# Fitting a nanobody to a bacterial PIN domain

How does a binder cover oily side chains while satisfying the polar groups beside them? That is the problem at this largely helical site on a bacterial PIN domain-containing protein, where leucines, a methionine and a proline lie alongside a glutamate and a serine. All structures and binding changes here come from computation, and none has been measured.

Target sequence: MNIIIDTHIFLWLLNGPSKIDKNYLQYLENTDNNIYLSSMSMVELIIKSSIGKLKVDFDIEQAANTMGLQVMPFDSKDALQLSKLPLHHKDPFDRMIIAQTISKNYSLISDDSKFKQYTANDLKLL

Starting nanobody: EVQLQESGGGLVQAGGSLRLSCAASGRTLTAPIMGWFRQAPGKEREFVAEINRYIGDTYYADSVKGRFTISRDNAKNTVYLQMNSLKPEDTAVYYCAALRAGSEDYGYWGQGTQVTVSS

Computed backbone of the complex, before any changes:
Amino acid sequence: MNIIIDTHIFLWLLNGPSKIDKNYLQYLENTDNNIYLSSMSMVELIIKSSIGKLKVDFDIEQAANTMGLQVMPFDSKDALQLSKLPLHHKDPFDRMIIAQTISKNYSLISDDSKFKQYTANDLKLL
Amino acid sequence: EVQLQESGGGLVQAGGSLRLSCAASGRTLTAPIMGWFRQAPGKEREFVAEINRYIGDTYYADSVKGRFTISRDNAKNTVYLQMNSLKPEDTAVYYCAALRAGSEDYGYWGQGTQVTVSS
């Protein structure tokens, strides 16, 4: 199974692992699953750090590589999928990650209940 | 499922040094926090040190601060405990442990390695 994690799940795996819902562990611990981090999660963290809303004092790409995550570039097909996405909420990084998940026909791990609204658009939410 | 294997234990004279290794295998994505515990004969297991393998933060028990250093080699999926200025009171079985995501407690444990400090 190919699985994208959202930015919050990435941060919790990194430095807050007790916060991870135990129901996700069966997917994350299964070595048959490929786990991906969107490059848009990296952009989100970099932007929030640059404007003082989040402290990021570590190398994001190195941390992802050490965790065994594959960083997935956001491409033009992902962007075109974003144009088809309804406005259930306003967070642009969440919407980009959702669009990429749909575009790739992958599954998504997220704890944000608002993401359930996109299952009507073929989002495979775990 | 993370499997942990300690090595590097042995007999050492007081004032000496020893380095313990803990190799992790399996999917370690959900185990960012690794640490060392020890259990002396007739005593409860006690915390020694921990490290966040991704960001490098470390914490030590007061009894070992300044003498012990925890470190990591992420390329080898290995955590080290450098033990300097060893005392007979440091004699114990040393256990490697990892915190499993979704829990506040250490959920993965090694088999232990004996450290004996002679006077």

Residues are numbered sequentially along each chain, and CDR1, CDR2 and CDR3 are the nanobody's binding loops. Each round makes replacements in the running best, initially the starting nanobody, and they carry forward only if the variant ranks better.

## CDR3 and the helical face

What happens when binder Arg100 changes to Phe? The variant is predicted to bind worse. Arginine forms a salt bridge with target Glu29, which an uncharged ring cannot do. That loss is a plausible cause, though the variant cannot be placed reliably.

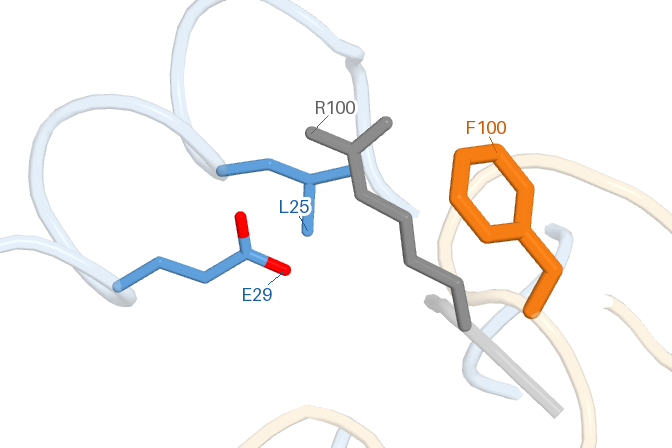
Arg100 to Phe, with the old side chain gray, the new one orange, and target Leu25 and Glu29 blue. Dashes in these pictures mark polar contacts in a single prediction; the discussion ignores those that don't recur across predictions.

How does Gly102 to Tyr fare? Predicted affinity falls sharply. Glycine makes a backbone-to-backbone hydrogen bond with target Pro17. A bulky ring may disturb that close approach, but there is no dependable structure to confirm it.

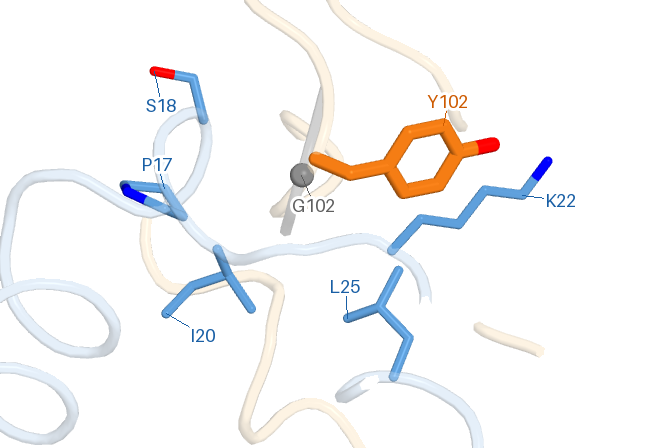
Gly102 to Tyr near target Pro17, Ser18, Lys22 and Leu25.

What about Arg100 to His with Gly102 to Trp? The pair ranks worse. Tryptophan rests against target Lys22 and Leu25, but histidine finds no lasting partner, and both the salt bridge and the backbone bond disappear. The new packing apparently fails to repay those losses.

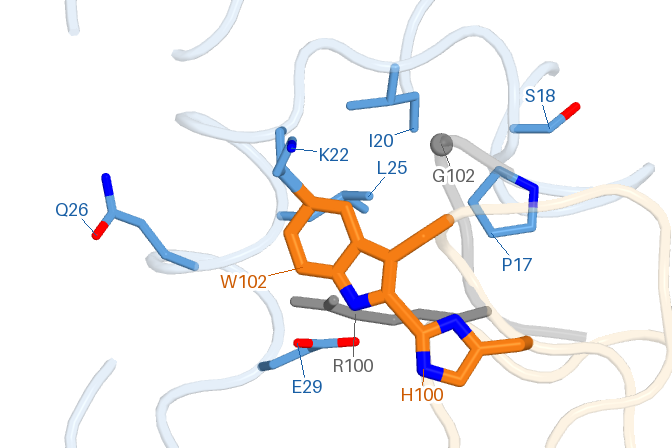
Arg100 to His and Gly102 to Trp near target Pro17, Lys22, Leu25 and Glu29.

## Polar groups across the loops

What follows from Thr30 to Ile with Tyr54 to Phe? Together they are predicted to be neutral, and neither is kept. Isoleucine gives up threonine's hydrogen bond to target Glu29, while phenylalanine retains tyrosine's contacts with target Leu14, Thr66 and Met67. This suggests that the packing at position 54 does not require the hydroxyl.

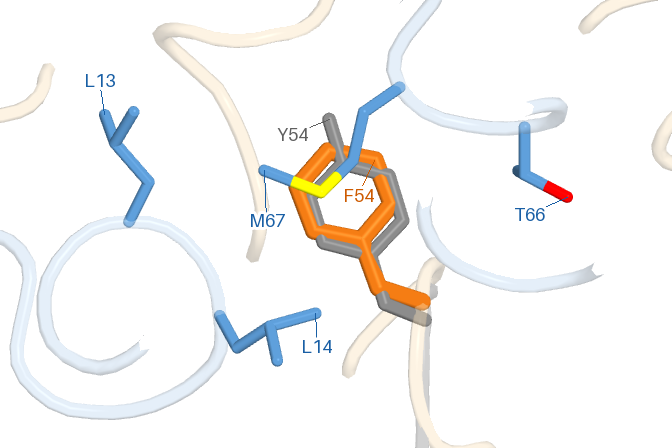
Tyr54 to Phe beside target Leu14, Thr66 and Met67.

How does the site receive Arg100 to Asp with Gly102 to Glu? These replacements are predicted to weaken binding greatly. No trustworthy pose emerges, but putting acids where arginine pairs with target Glu29 could turn attraction into repulsion.

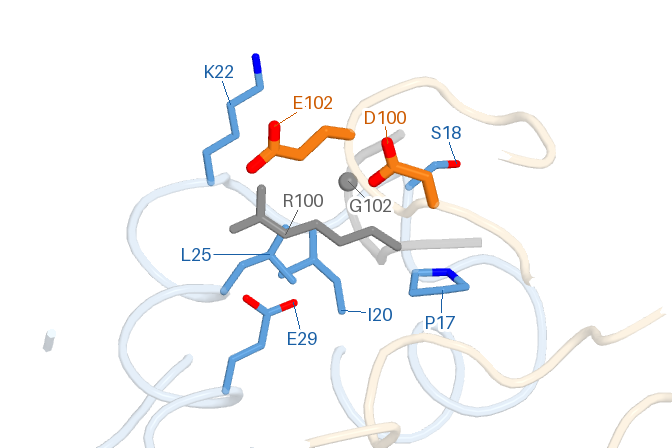
Arg100 to Asp and Gly102 to Glu near target Pro17, Lys22 and Glu29.

What does Ile33 to Asn do? Predicted affinity stays about level, so the starting nanobody remains the running best. Isoleucine only grazes target Pro17 and asparagine makes no consistent contact, so there seems to be little at stake.

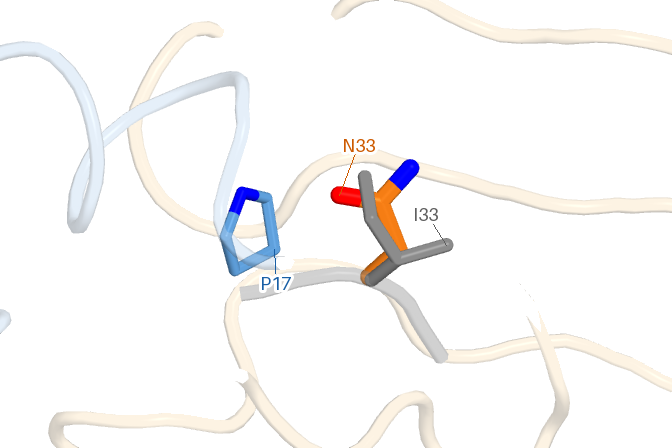
Ile33 to Asn near target Pro17.

## CDR1 and its surroundings

What comes of Arg27 to Ile with Leu29 to Ser? The combination is predicted to be deleterious. Arginine's hydrogen bonds to the backbone of target Leu28 and Asn33 vanish, and isoleucine supplies no steady contact in return. Binder Leu29 nestles among target Leu13, Leu28, Ile35, Met67 and Leu69, whereas serine reaches only Met67. A small polar side chain probably covers this oily patch poorly.

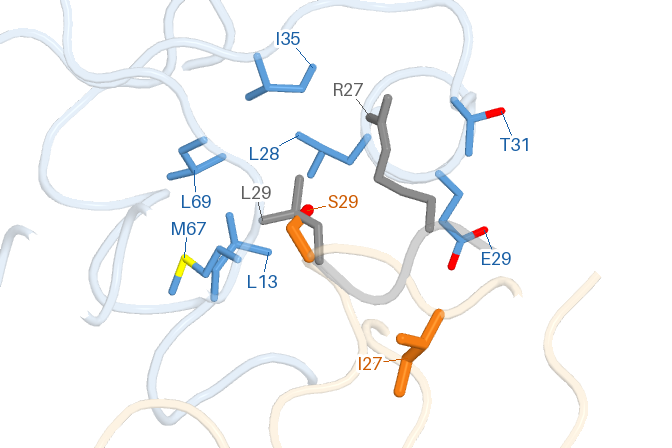
Arg27 to Ile and Leu29 to Ser near target Leu13, Leu28, Glu29 and Met67.

And Arg27 to Leu with Gly102 to Gln? This variant is predicted to bind better and becomes the running best. The new side chains explain little: leucine has no stable contact, and glutamine merely brushes target Lys22 and Leu25. Elsewhere, binder Ala101 gains a backbone hydrogen bond with target Ser18 and packing against Leu25, and binder framework residue Asn74 bonds to target Thr66. These adjustments may outweigh the old residues' lost hydrogen bonds and some lost CDR1 packing.

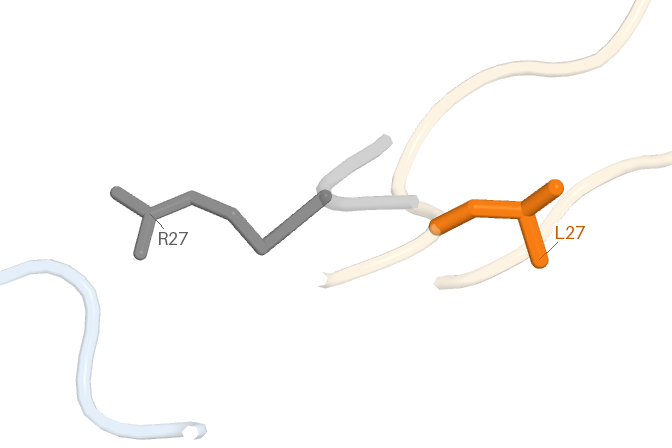
Arg27 to Leu, with the old binder laid onto the new pose and no target residue close enough to draw.

Where do Leu29 to Met and Thr30 to Asn lead? The design ranks far worse. Methionine keeps leucine's contacts with target Leu13 and Met67 and adds Leu28 and Leu69, but asparagine loses threonine's hydrogen bond and packing with target Glu29. Broader hydrophobic contact is thus no guarantee of improvement, although either replacement could be responsible.

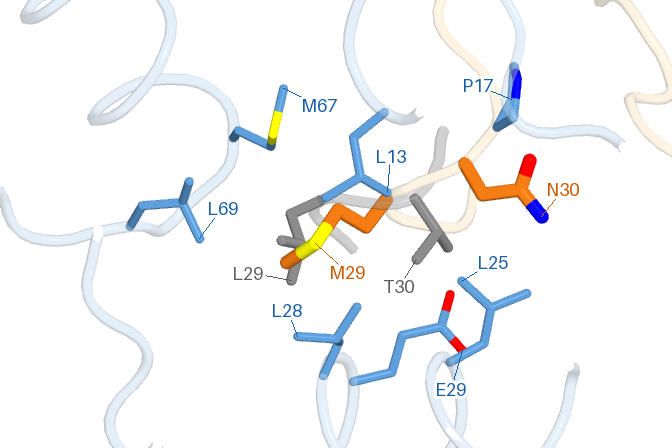
Leu29 to Met and Thr30 to Asn near target Leu13, Leu25, Glu29 and Met67.

What is the effect of Leu29 to Asp with Thr30 to Ser? Predicted affinity drops steeply, and the variant's placement is uncertain. A likely burden is the cost of burying a charge where leucine meets target Leu13 and Met67.

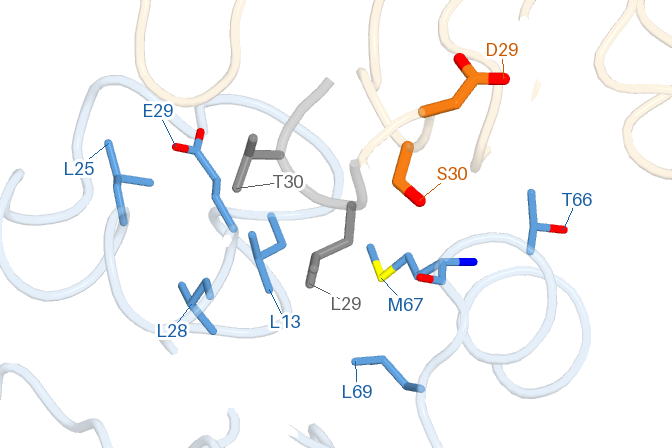
Leu29 to Asp and Thr30 to Ser, laid onto the earlier design's pose, near target Leu13, Glu29 and Met67.

## Around target Leu14 and Pro17

How do Asp57 to Asn and Leu99 to Phe perform? They are predicted to strengthen binding, and both join the running best. Position 57 has no steady target contact before or after. Phenylalanine, however, lies against target Pro17, which leucine no longer reliably reaches, and binder Gln102 gains a hydrogen bond to target Glu29. Aromatic faces pack well against proline, making Phe99 a plausible contributor, though it is not tested alone.

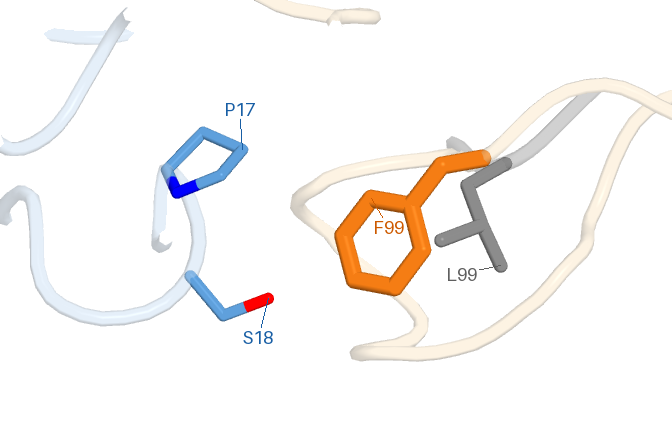
Leu99 to Phe beside target Pro17 and Ser18.

What if Tyr54 changes to Gly and Ala101 to Ile? The result is predicted to bind far worse. Glycine removes the ring covering target Leu14, Thr66 and Met67, while isoleucine may crowd alanine's place against target Pro17 and Leu25. Without a reliable pose, both explanations remain tentative.

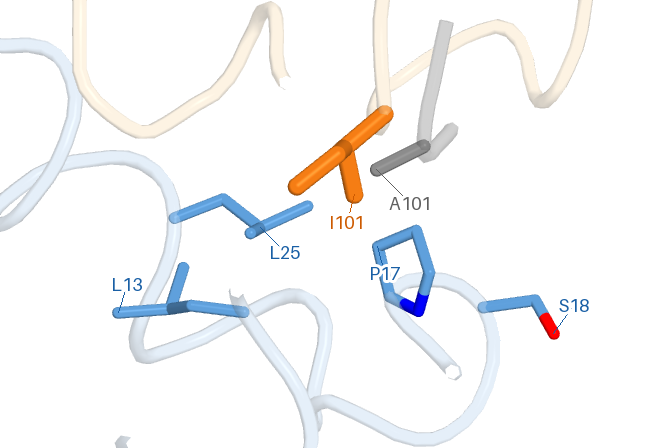
Ala101 to Ile near target Pro17, Ser18 and Leu25.

How does Thr30 to Ser with Phe99 to Val compare? It ranks much worse. Serine preserves the hydrogen bond to target Glu29 but loses threonine's packing there and on Leu25, and valine falls short of target Pro17. Binder Gln102 also loses its bond to target Glu29. Keeping the hydroxyl seems insufficient when the surrounding fit loosens.

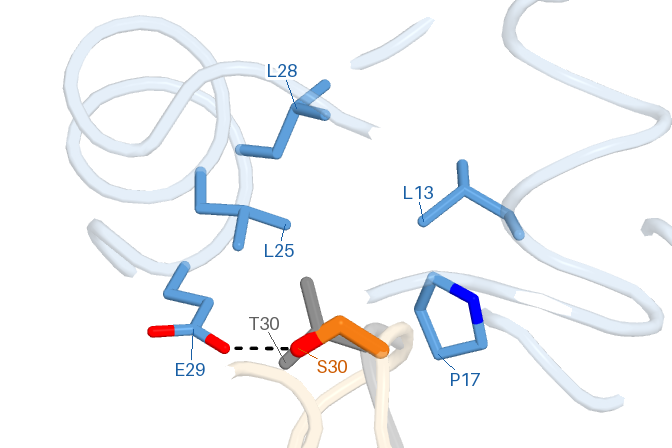
Thr30 to Ser near target Leu25, Leu28 and Glu29.

What do Asn52 to Ser and Phe99 to Leu bring? They are predicted to be strongly deleterious, and no convincing pose is found. Serine may be too short to reproduce asparagine's hydrogen bond to the backbone of target Leu14, while the return to leucine removes the ring against target Pro17.

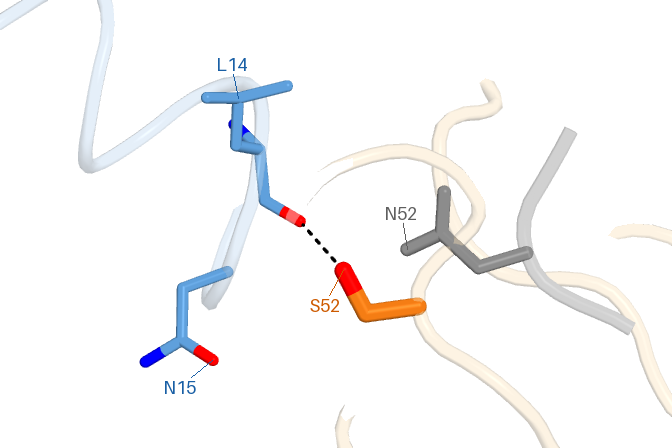
Asn52 to Ser beside target Leu14 and Asn15.

What happens with Pro32 to Ala and Tyr54 to Pro? Predicted affinity falls a long way. Binder Pro32 sits against target Leu14 and Pro17, whereas alanine only skims Leu13. The new Pro54 still meets tyrosine's partners and adds target Ala63, but the nanobody shifts and its Phe99 leaves target Pro17. Because proline constrains the backbone, removing one and adding another may reshape both loops.

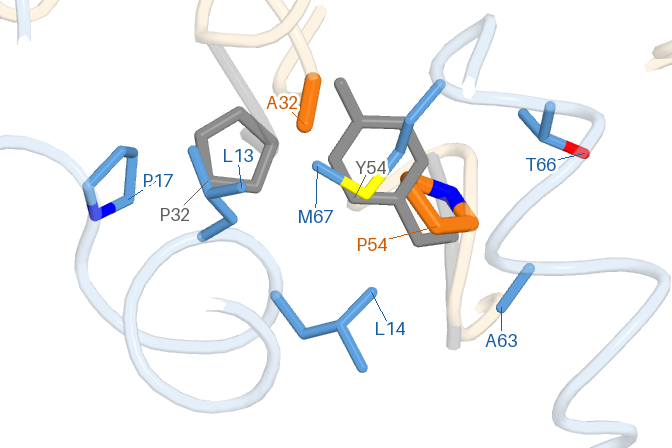
Pro32 to Ala and Tyr54 to Pro near target Leu14, Pro17, Ala63 and Met67.

How does Tyr54 to His fare alone? It is predicted to weaken binding substantially. The variant cannot be positioned with confidence, but histidine's smaller, more polar ring may suit target Leu14 and Met67 less well than tyrosine or phenylalanine does.

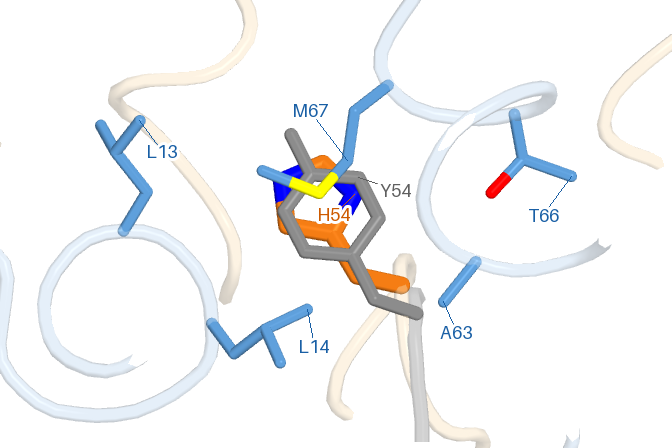
Tyr54 to His beside target Leu14, Thr66 and Met67.

## The edge at target Ser18

What does Glu104 to Asp change? Predicted affinity rises, and the replacement is kept. Glutamate simply rests against target Ser18, while aspartate also forms a hydrogen bond to it. The charge is unchanged, so the shorter side chain probably positions its carboxylate better.

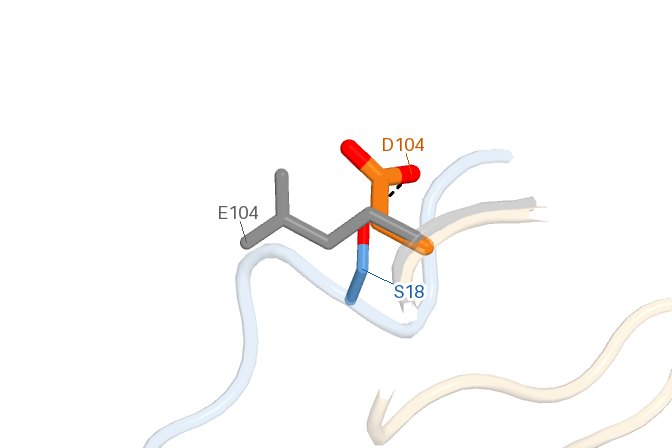
Glu104 to Asp beside target Ser18.

## The whole interface

The overall best design carries Arg27 to Leu, Asp57 to Asn, Leu99 to Phe, Gly102 to Gln and Glu104 to Asp. It ranks far better than the start, and its interface is predicted with confidence.

Final nanobody: EVQLQESGGGLVQAGGSLRLSCAASGLTLTAPIMGWFRQAPGKEREFVAEINRYIGNTYYADSVKGRFTISRDNAKNTVYLQMNSLKPEDTAVYYCAAFRAQSDDYGYWGQGTQVTVSS

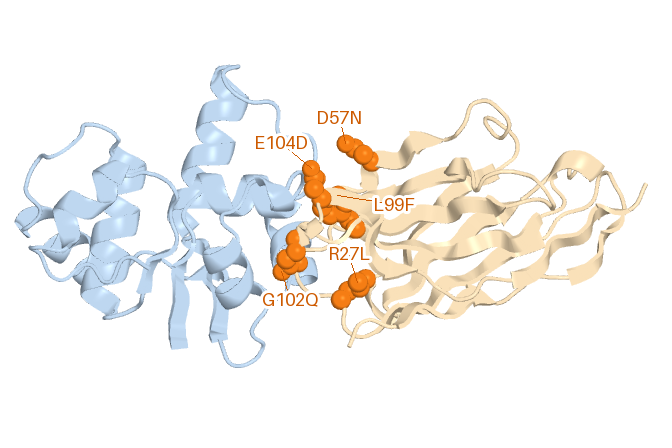
The final complex, with the target pale blue, the binder pale orange and side chains that differ from the start as orange spheres.

## What this target wants

The predictions favor hydrophobic cover supported by well-placed hydrogen bonds. Binder Leu29 covers target Leu13, Leu28, Met67 and Leu69, while tyrosine or phenylalanine at binder position 54 covers target Leu14, Thr66 and Met67. Binder Pro32, an aromatic Phe99 and a small Ala101 gather around target Pro17.

Among polar contacts, the favored design pairs binder Thr30 and Gln102 with target Glu29, binder Asn52 with the backbone of target Leu14, and binder Asp104 with target Ser18. It also retains Arg100, although that residue's initial salt bridge is not among the final contacts.

The predictions discourage small polar or charged residues at binder position 29, histidine, glycine or proline at 54, shrinking 30 or 99, large aromatics at 102, and acids at 100 and 102 together. Many of these preferences come from paired replacements, so they are less certain than those tested singly.